Refining a minibinder against a Limnobacter DUF4878 protein

The starting design was a helical minibinder of 66 residues, lying across a largely hydrophobic surface of its target, a DUF4878 domain-containing protein from Limnobacter. All structures and outcomes described here were computed, not measured.

Target sequence: MKTHYMAVVLALGLFGCSGAPGDSDVQTALQTTLRTQVQEQMNVMSALGGKSASEAAQAMLGMPKPEDIHIEDMDVSDAQKQENGDYVVKANFTTKVGEKKEKSSAKLTLSKVNGQWKISGMEKL

Starting binder sequence: MSFNLFFGLFSSEDSKRKFELASLVARLKKNPGDPVTRREIRRLRRQFKSPREFREVYRAFLDLDQ

Here is the predicted structure of the unmutated complex.
């Protein structure tokens, strides 16, 4: 118990310091990850075909601007800690792109990287 | 196990194919003789549900100026 408990306590202490992600944590992580991924796709398109190509992707393919993506009304439940320290949660939320809103449900995998929650997986429900 | 959340939440597999085609067409415009890019476009064409969807994206990005 002493030495083994100390090792287990340190590992649990690290998880305890992170804690399970709450509604706000998941909402921010999801919104930030989506905006980053969209920005990266737009950057790739611009590098390949210039501003014209990125503008066409927005207009013709329906690629939103990163700043137009909002996650609202996040409701997180059933948080389950994984062996690697990640959390899998059930999430109900609203995705808003411009004026259009859509309710979604998903299982989200969250990893804490450099003190920030990051979405590392998703299964739409 | 897709890591790309945008295509999982906002886009169908069809939208993903359209975006990939647009990228390949942009690459083709920079180097029209690139046999790898032309081959990849031909392969991707077979994955489209309809020739009309393929042509719409292909021509839209091909006809972009500058």
């Amino acid at each position: 118990m002493k030495t083994h408990y100390m090792a287990v306590v340190l590992a649990l202490g690290l998880f305890g310091c992170s804690g399970a992600p709450g509604d706000s944590d998941v909402q921010t992580a999801l919104q930030t990850t989506l905006r980053t991924q969209v920005q990266e796709q737009m950057n790739v398109m611009s590098a390949l075909g210039g501003k014209s190509a990125s503008e066409a992707a927005q207009a013709m393919l329906g690629m939103p601007k990163p700043e137009d993506i909002h996650i609202e009304d996040m409701d997180v439940s059933d948080a389950q800690k994984q062996e690697n320290g990640d959390y899998v949660v059930k999430a109900n939320f609203t995705t808003k792109v411009g004026e259009k809103k859509e309710k979604s449900s998903a299982k989200l995998t969250l990893s804490k990287v450099n003190g920030q929650w990051k979405i590392s997986g998703m299964e739409k429900l | 196990m897709s890591f790309n959340l945008f295509f999982g939440l906002f886009s169908s597999e069809d939208s993903k194919r359209k975006f990939e085609l647009a990228s390949l067409v942009a690459r083709l415009k920079k180097n029209p003789g690139d046999p790898v890019t032309r081959r990849e476009i031909r392969r991707l064409r077979r994955q489209f549900k309809s020739p009309r969807e393929f042509r719409e994206v292909y021509r839209a990005f091909l006809d972009l100026d500058q």

Near the binder's N-terminus, F3, L5, F6, L9 and F10 sat where a target helix bearing L34 and Q37 met strands bearing F93, I119 and M122. In the binder's second helix, F19 rested among target Q41, M45, L61 and M63, while A26 and K30 touched target L48. Binder A60, F61 and L64 covered the target helix running from S52 to L61. Each step mutated the best design so far, called the incumbent.

The first step was S2P/D65P. Binder S2 had no stable contact, and D65 made a backbone hydrogen bond to target S52. Versus the incumbent, the pair was predicted to bind better, and it was kept. P2 still made no lasting contact and P65 only grazed target S52, though binder F3 gained target M122. Proline restricts the backbone, so stiffer ends may have helped.

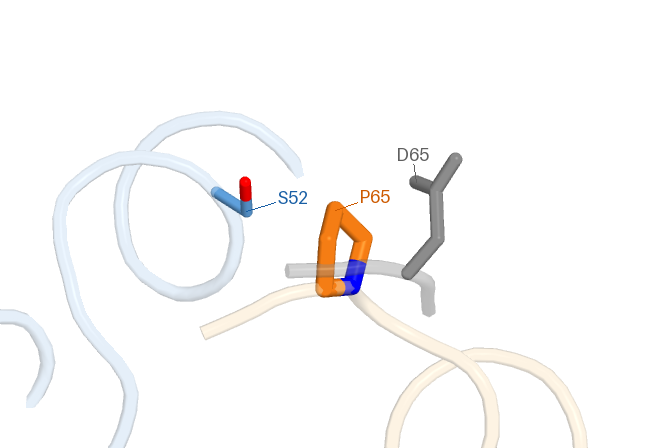
D65P beside target S52, with the old side chain gray, the new one orange and target residues blue. The close-ups each come from a single predicted structure, whose polar contacts are dashed; the text follows the consensus of the predictions, so the two can differ.

Next came F3Y/F61L. Binder F3 lay on target S120, G121 and M122, and F61 on target A53, A56 and L61. The mutated binder fell far short of the incumbent in predicted binding and was dropped. It could not be placed reliably, leaving unclear whether the added hydroxyl, the lost ring or both were responsible.

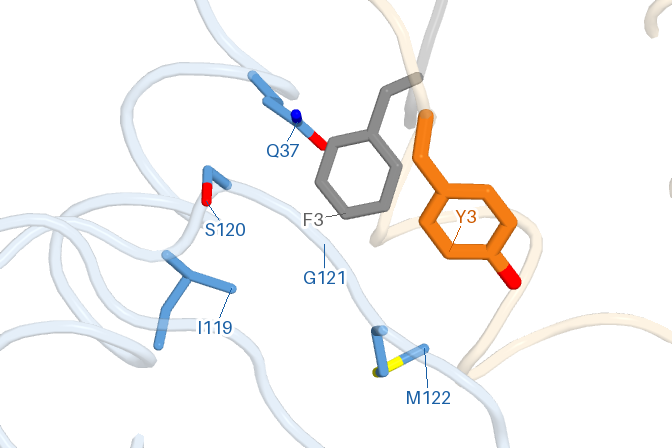
F3Y with target Q37 and I119 through M122.

K18L replaced a binder lysine that leaned on target L61. The outcome was a large predicted loss of binding, and lysine stayed. No dependable arrangement emerged to explain this, but the position may need a polar side chain despite its hydrophobic neighbor.

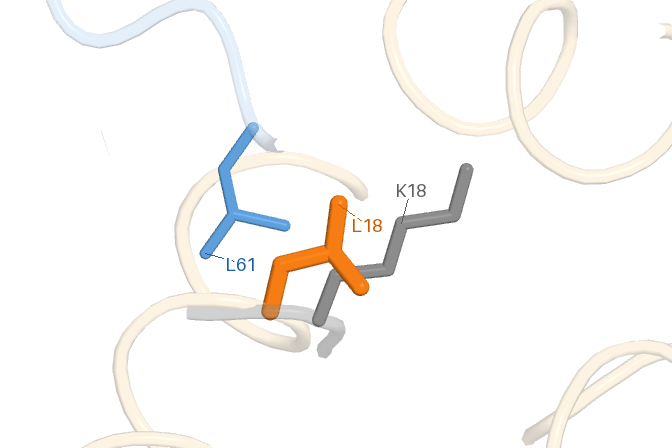
K18L laid onto the earlier design's pose, beside target L61.

In F3N/F7Y/F19P, binder F3 had covered target S120 through M122, F7 had brushed target M63, and F19 had touched target Q41, M45, L61 and M63. The combination greatly weakened predicted binding and was discarded. Its placement was uncertain. Proline is a plausible cause, since it removes the ring and tends to disrupt a helix, but it was not tested alone.

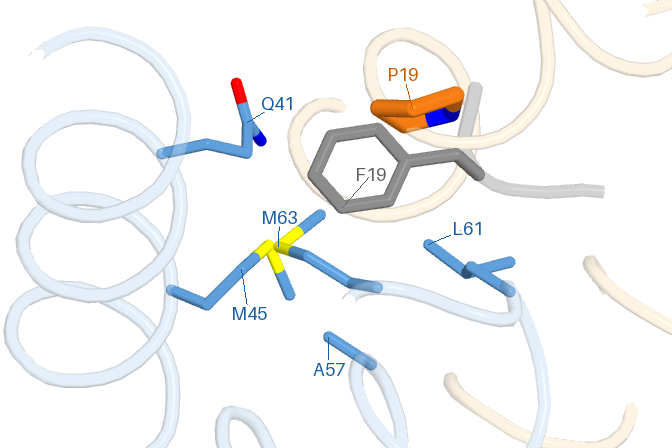
F19P among target Q41, M45, L61 and M63.

F10Y/A26G was tried where binder F10 met target L34, T95 and V97, and A26 met target L48. Modelled binding dropped, and the incumbent stood. With no trustworthy complex to inspect, a hydroxyl in a greasy site and a helix-loosening glycine both remained possible causes.

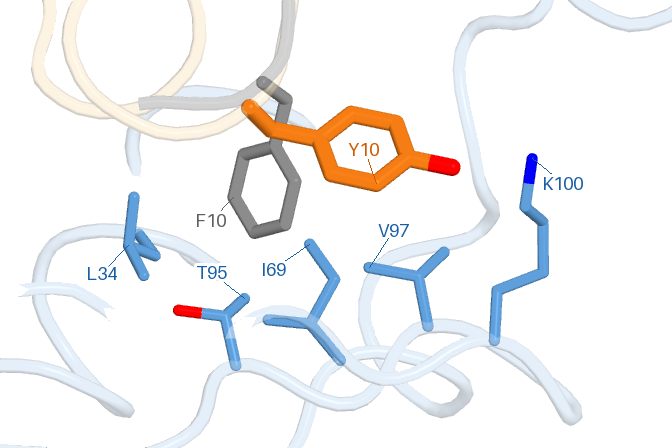
F10Y near target L34, I69, T95 and V97.

F19A/A26K/P65D changed the binder's ring beside target Q41, M45, L61 and M63, its alanine on target L48 and its proline near target S52. Versus the incumbent, this variant was predicted to bind far worse and was set aside. Its position on the target was unresolved. Removing the ring or putting a charge beside leucine could each have been costly.

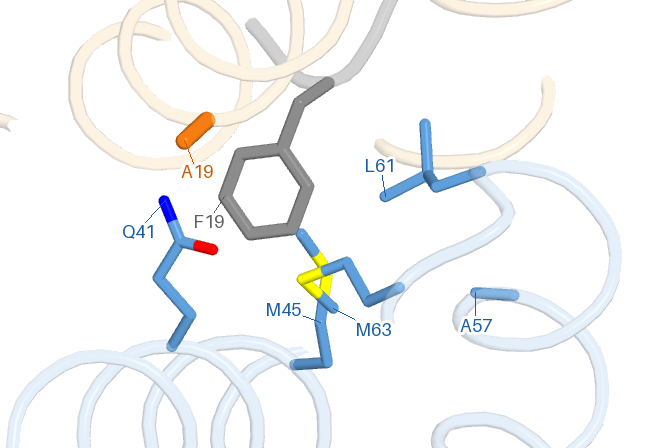
F19A among target Q41, M45, L61 and M63.

F19Y/S23V/R27Q lay along the binder's second helix. F19 had the same target neighbors as before, S23 skimmed target M45 and L48, and R27 rested on target L48. This binder was predicted to outbind the incumbent and replaced it. Y19 stayed against target Q41, M45 and L61 and added a hydrogen bond to the Q41 backbone. V23 reached target V44, and Q27 kept target L48. The new bond and extra hydrophobic contact may both have contributed.

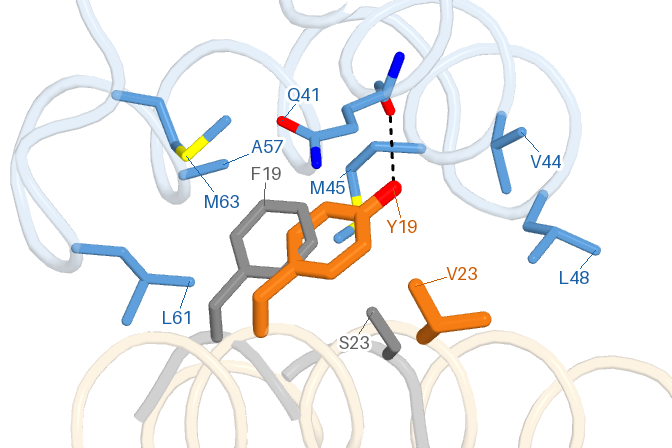
F19Y and S23V with target Q41, V44, M45, L48 and L61.

A26L enlarged the binder alanine facing target L48. The outcome was a gain in predicted binding, and it was carried forward. L26 retained target L48 and extended to target A53. A single mutation allows clear credit, and here the longer side chain probably filled space that alanine had left open.

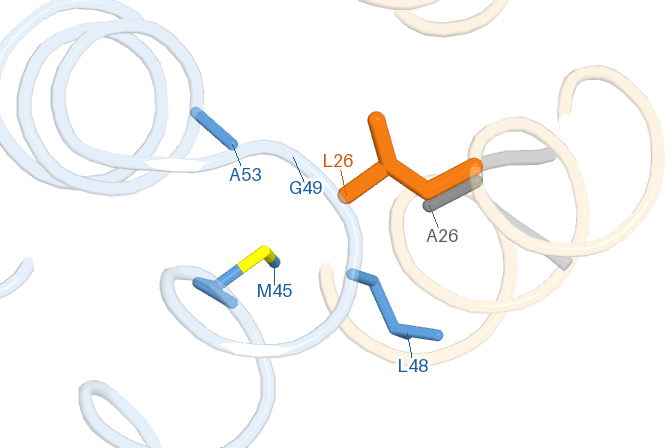
A26L with target M45, L48, G49 and A53.

L5I/L9I/F10V altered three binder residues that shared target L34. L5 also touched target L30, T33, I119 and M122, L9 target F93 and M122, and F10 target T95 and V97. The set improved predicted binding and was adopted. I5 lost target L30 but kept its backbone hydrogen bond to target Q37, I9 kept its partners, and V10 touched only target L34. Binder F6 gained target I69 and a backbone hydrogen bond to target Q37, suggesting that the compact, branched side chains let the segment settle better.

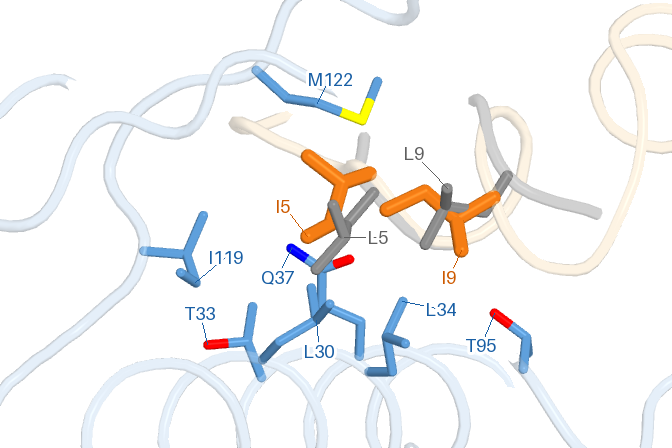
L5I and L9I with target L30, T33, L34, Q37, I119 and M122.

F61L, now alone, replaced the binder ring lying on target M45, A56 and L61. Computed binding fell, so phenylalanine was retained. The new leucine touched only target M60, and binder L26 and L64 both lost target A53. The ring apparently bridged target helices in a way leucine could not.

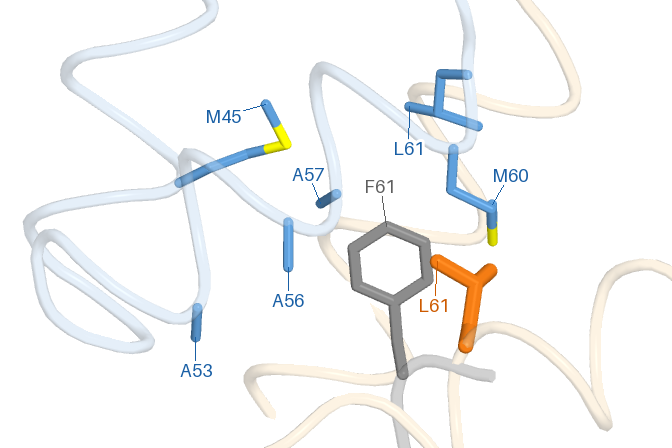
F61L among target M45, A53, A56, M60 and L61.

In F3N/G8M, binder F3 had covered target I119 through G121 and made a backbone hydrogen bond to target Q37, while G8 made one to target K124. Versus the incumbent, the pair was predicted to bind about equally well and was not kept. N3 scarcely reached target Q37, but binder P2 picked up target Q37 and S120. M8 kept its bond and added target M122. Gains and losses may have cancelled.

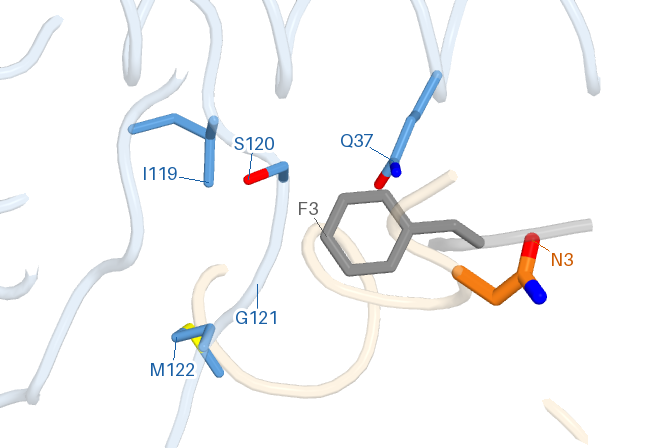
F3N beside target Q37 and I119 through M122.

F3N/G8M/S15M repeated those mutations and added one at binder S15, which had grazed target L61. This binder roughly matched the incumbent in the prediction and did not replace it. N3 held the backbone bond to target Q37, M8 met target M122 and M15 met target M63. Binder I9 lost target L34, among other losses that perhaps offset the additions.

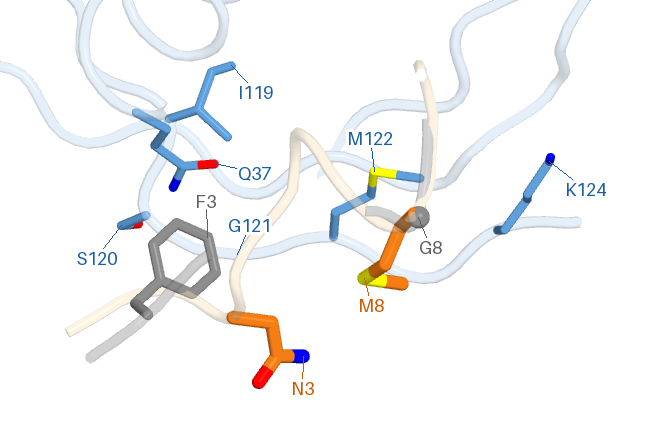
F3N and G8M with target Q37, S120, M122 and K124.

G8M alone gave a side chain to the binder glycine bonded to target K124. The outcome was no real change in predicted binding, and glycine remained. M8 preserved the bond and lay on target M122. Binder I5 and I9 already covered that residue, so further contact may have offered little.

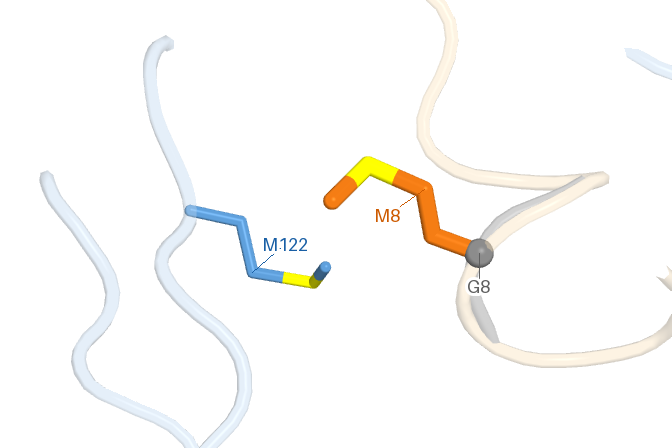
G8M beside target M122.

S11G/S15M changed a binder loop serine with no lasting contact and the serine near target L61. The pair improved modelled binding and joined the incumbent. G11 still had no stable partner, M15 rested on target M63, and binder A22 gained target M45. Since S15M had appeared in a neutral combination, the benefit may have depended on glycine freeing the loop, though neither mutation was isolated.

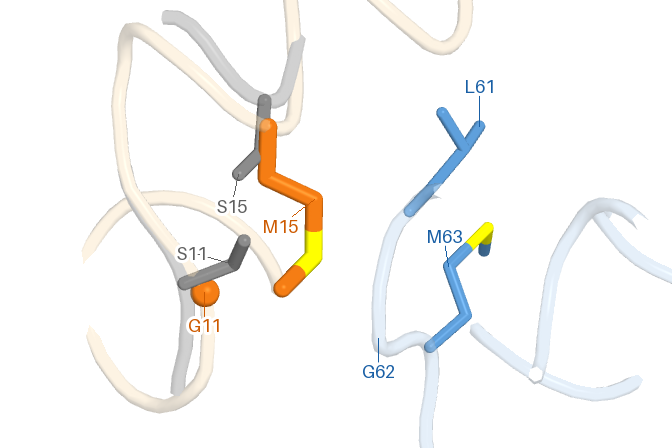
S15M and S11G with target L61, G62 and M63.

K18H was tried at the binder lysine against target L61. Predicted binding held steady, and the incumbent was unchanged. H18 kept the same contact. Taken with K18L, this suggested that polarity mattered more here than lysine itself.

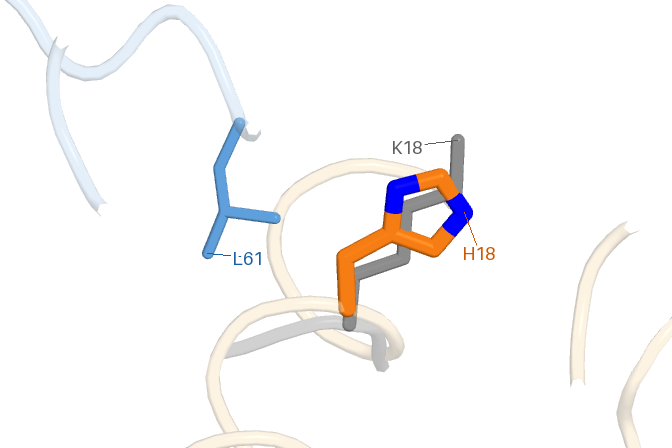
K18H beside target L61.

F3N/S12G replaced the binder ring on target I119 through G121 and a loop serine without a regular partner. Versus the incumbent, it was expected to bind about as well and was not adopted. N3 only brushed target Q37 and Q41. Once again the ring seemed dispensable despite its contacts.

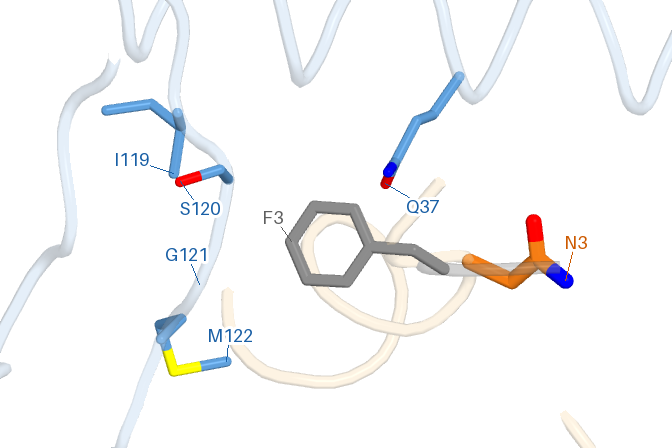
F3N with target Q37 and I119 through M122.

In I5A/A22H/L64M, binder I5 had touched target T33, L34, Q37, I119 and M122, A22 target M45, and L64 target S52, A53 and A56. The resulting binder was predicted to underperform the incumbent by a wide margin and was rejected. A5 kept only target M122, losing even the backbone bond to target Q37. H22 added target A57, M64 shifted toward target M60, and binder F61 lost target M45. Emptying the site around I5 probably hurt, though crowding by histidine could also have displaced its neighbors.

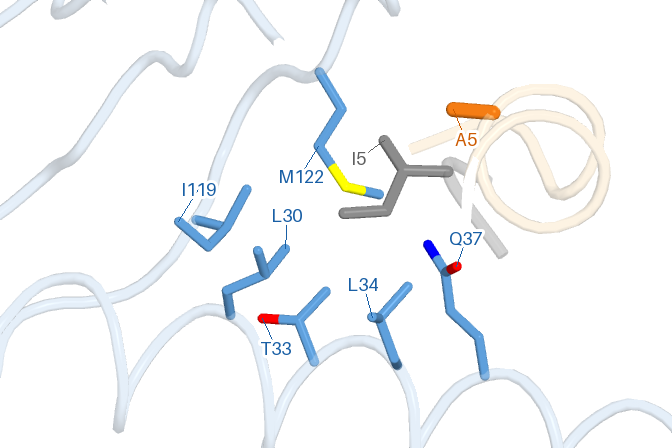
I5A among target T33, L34, Q37, I119 and M122.

V10I/A60D changed the binder residues on target L34 and M60, respectively. The outcome was essentially unchanged predicted binding, and neither mutation was kept. I10 added target T95 and V97, while D60 stayed on target M60. Contacts lost along the binder's second helix may have balanced the gains.

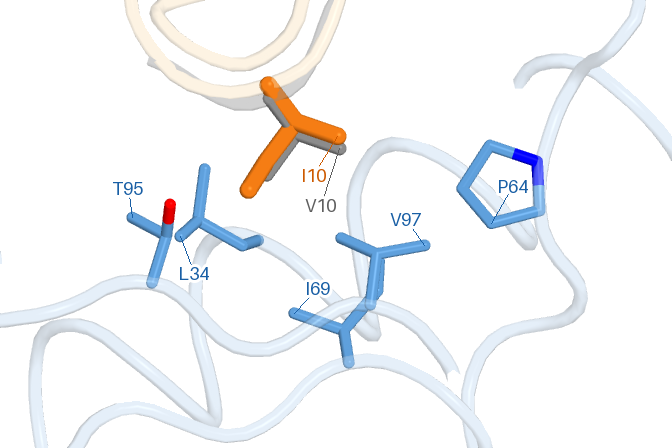
V10I near target L34, I69, T95 and V97.

The best design overall was the incumbent established by S11G/S15M. It carried S2P/L5I/L9I/F10V/S11G/S15M/F19Y/S23V/A26L/R27Q/D65P, had a confidently modelled interface, and was predicted to bind far better than the start.

Final binder sequence: MPFNIFFGIVGSEDMKRKYELAVLVLQLKKNPGDPVTRREIRRLRRQFKSPREFREVYRAFLDLPQ

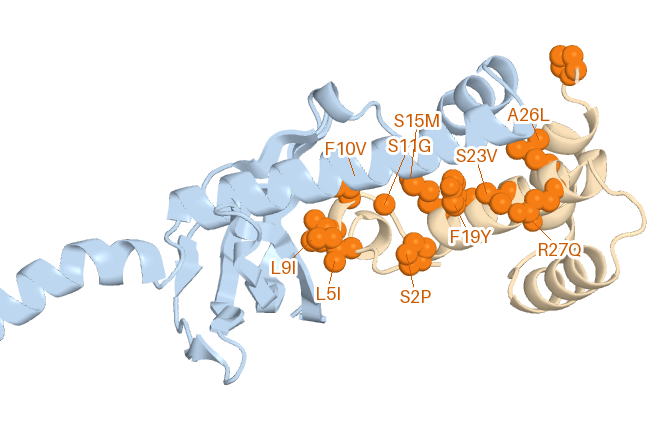
The whole final complex, with the target pale blue, the binder pale orange and side chains that differ from the start as orange spheres.

For this target, the predictions favored well-fitted hydrophobic side chains supported by backbone hydrogen bonds. Around target L34 and M122, they preferred branched aliphatic residues as a set at binder positions 5, 9 and 10, with binder F6 alongside and the backbone bonded to target Q37. Across the target's helices, they favored a leucine at binder position 26 reaching target L48 and A53, and phenylalanine at binder position 61 spanning target M45, A56 and L61. Binder Y19 against target Q41 and M45, binder M15 on target M63, a loop glycine at position 11 and prolines near the ends were supported only in combinations.

The predictions argued against leucine at binder position 61, or at position 18, where polar lysine and histidine both served. With less certainty, they discouraged shrinking binder I5, removing the ring at position 19, or placing glycine or lysine at position 26. Binder positions 3, 8, 12 and 60 accepted some substitutions without benefit, so an added contact was not in itself a sign of better predicted binding.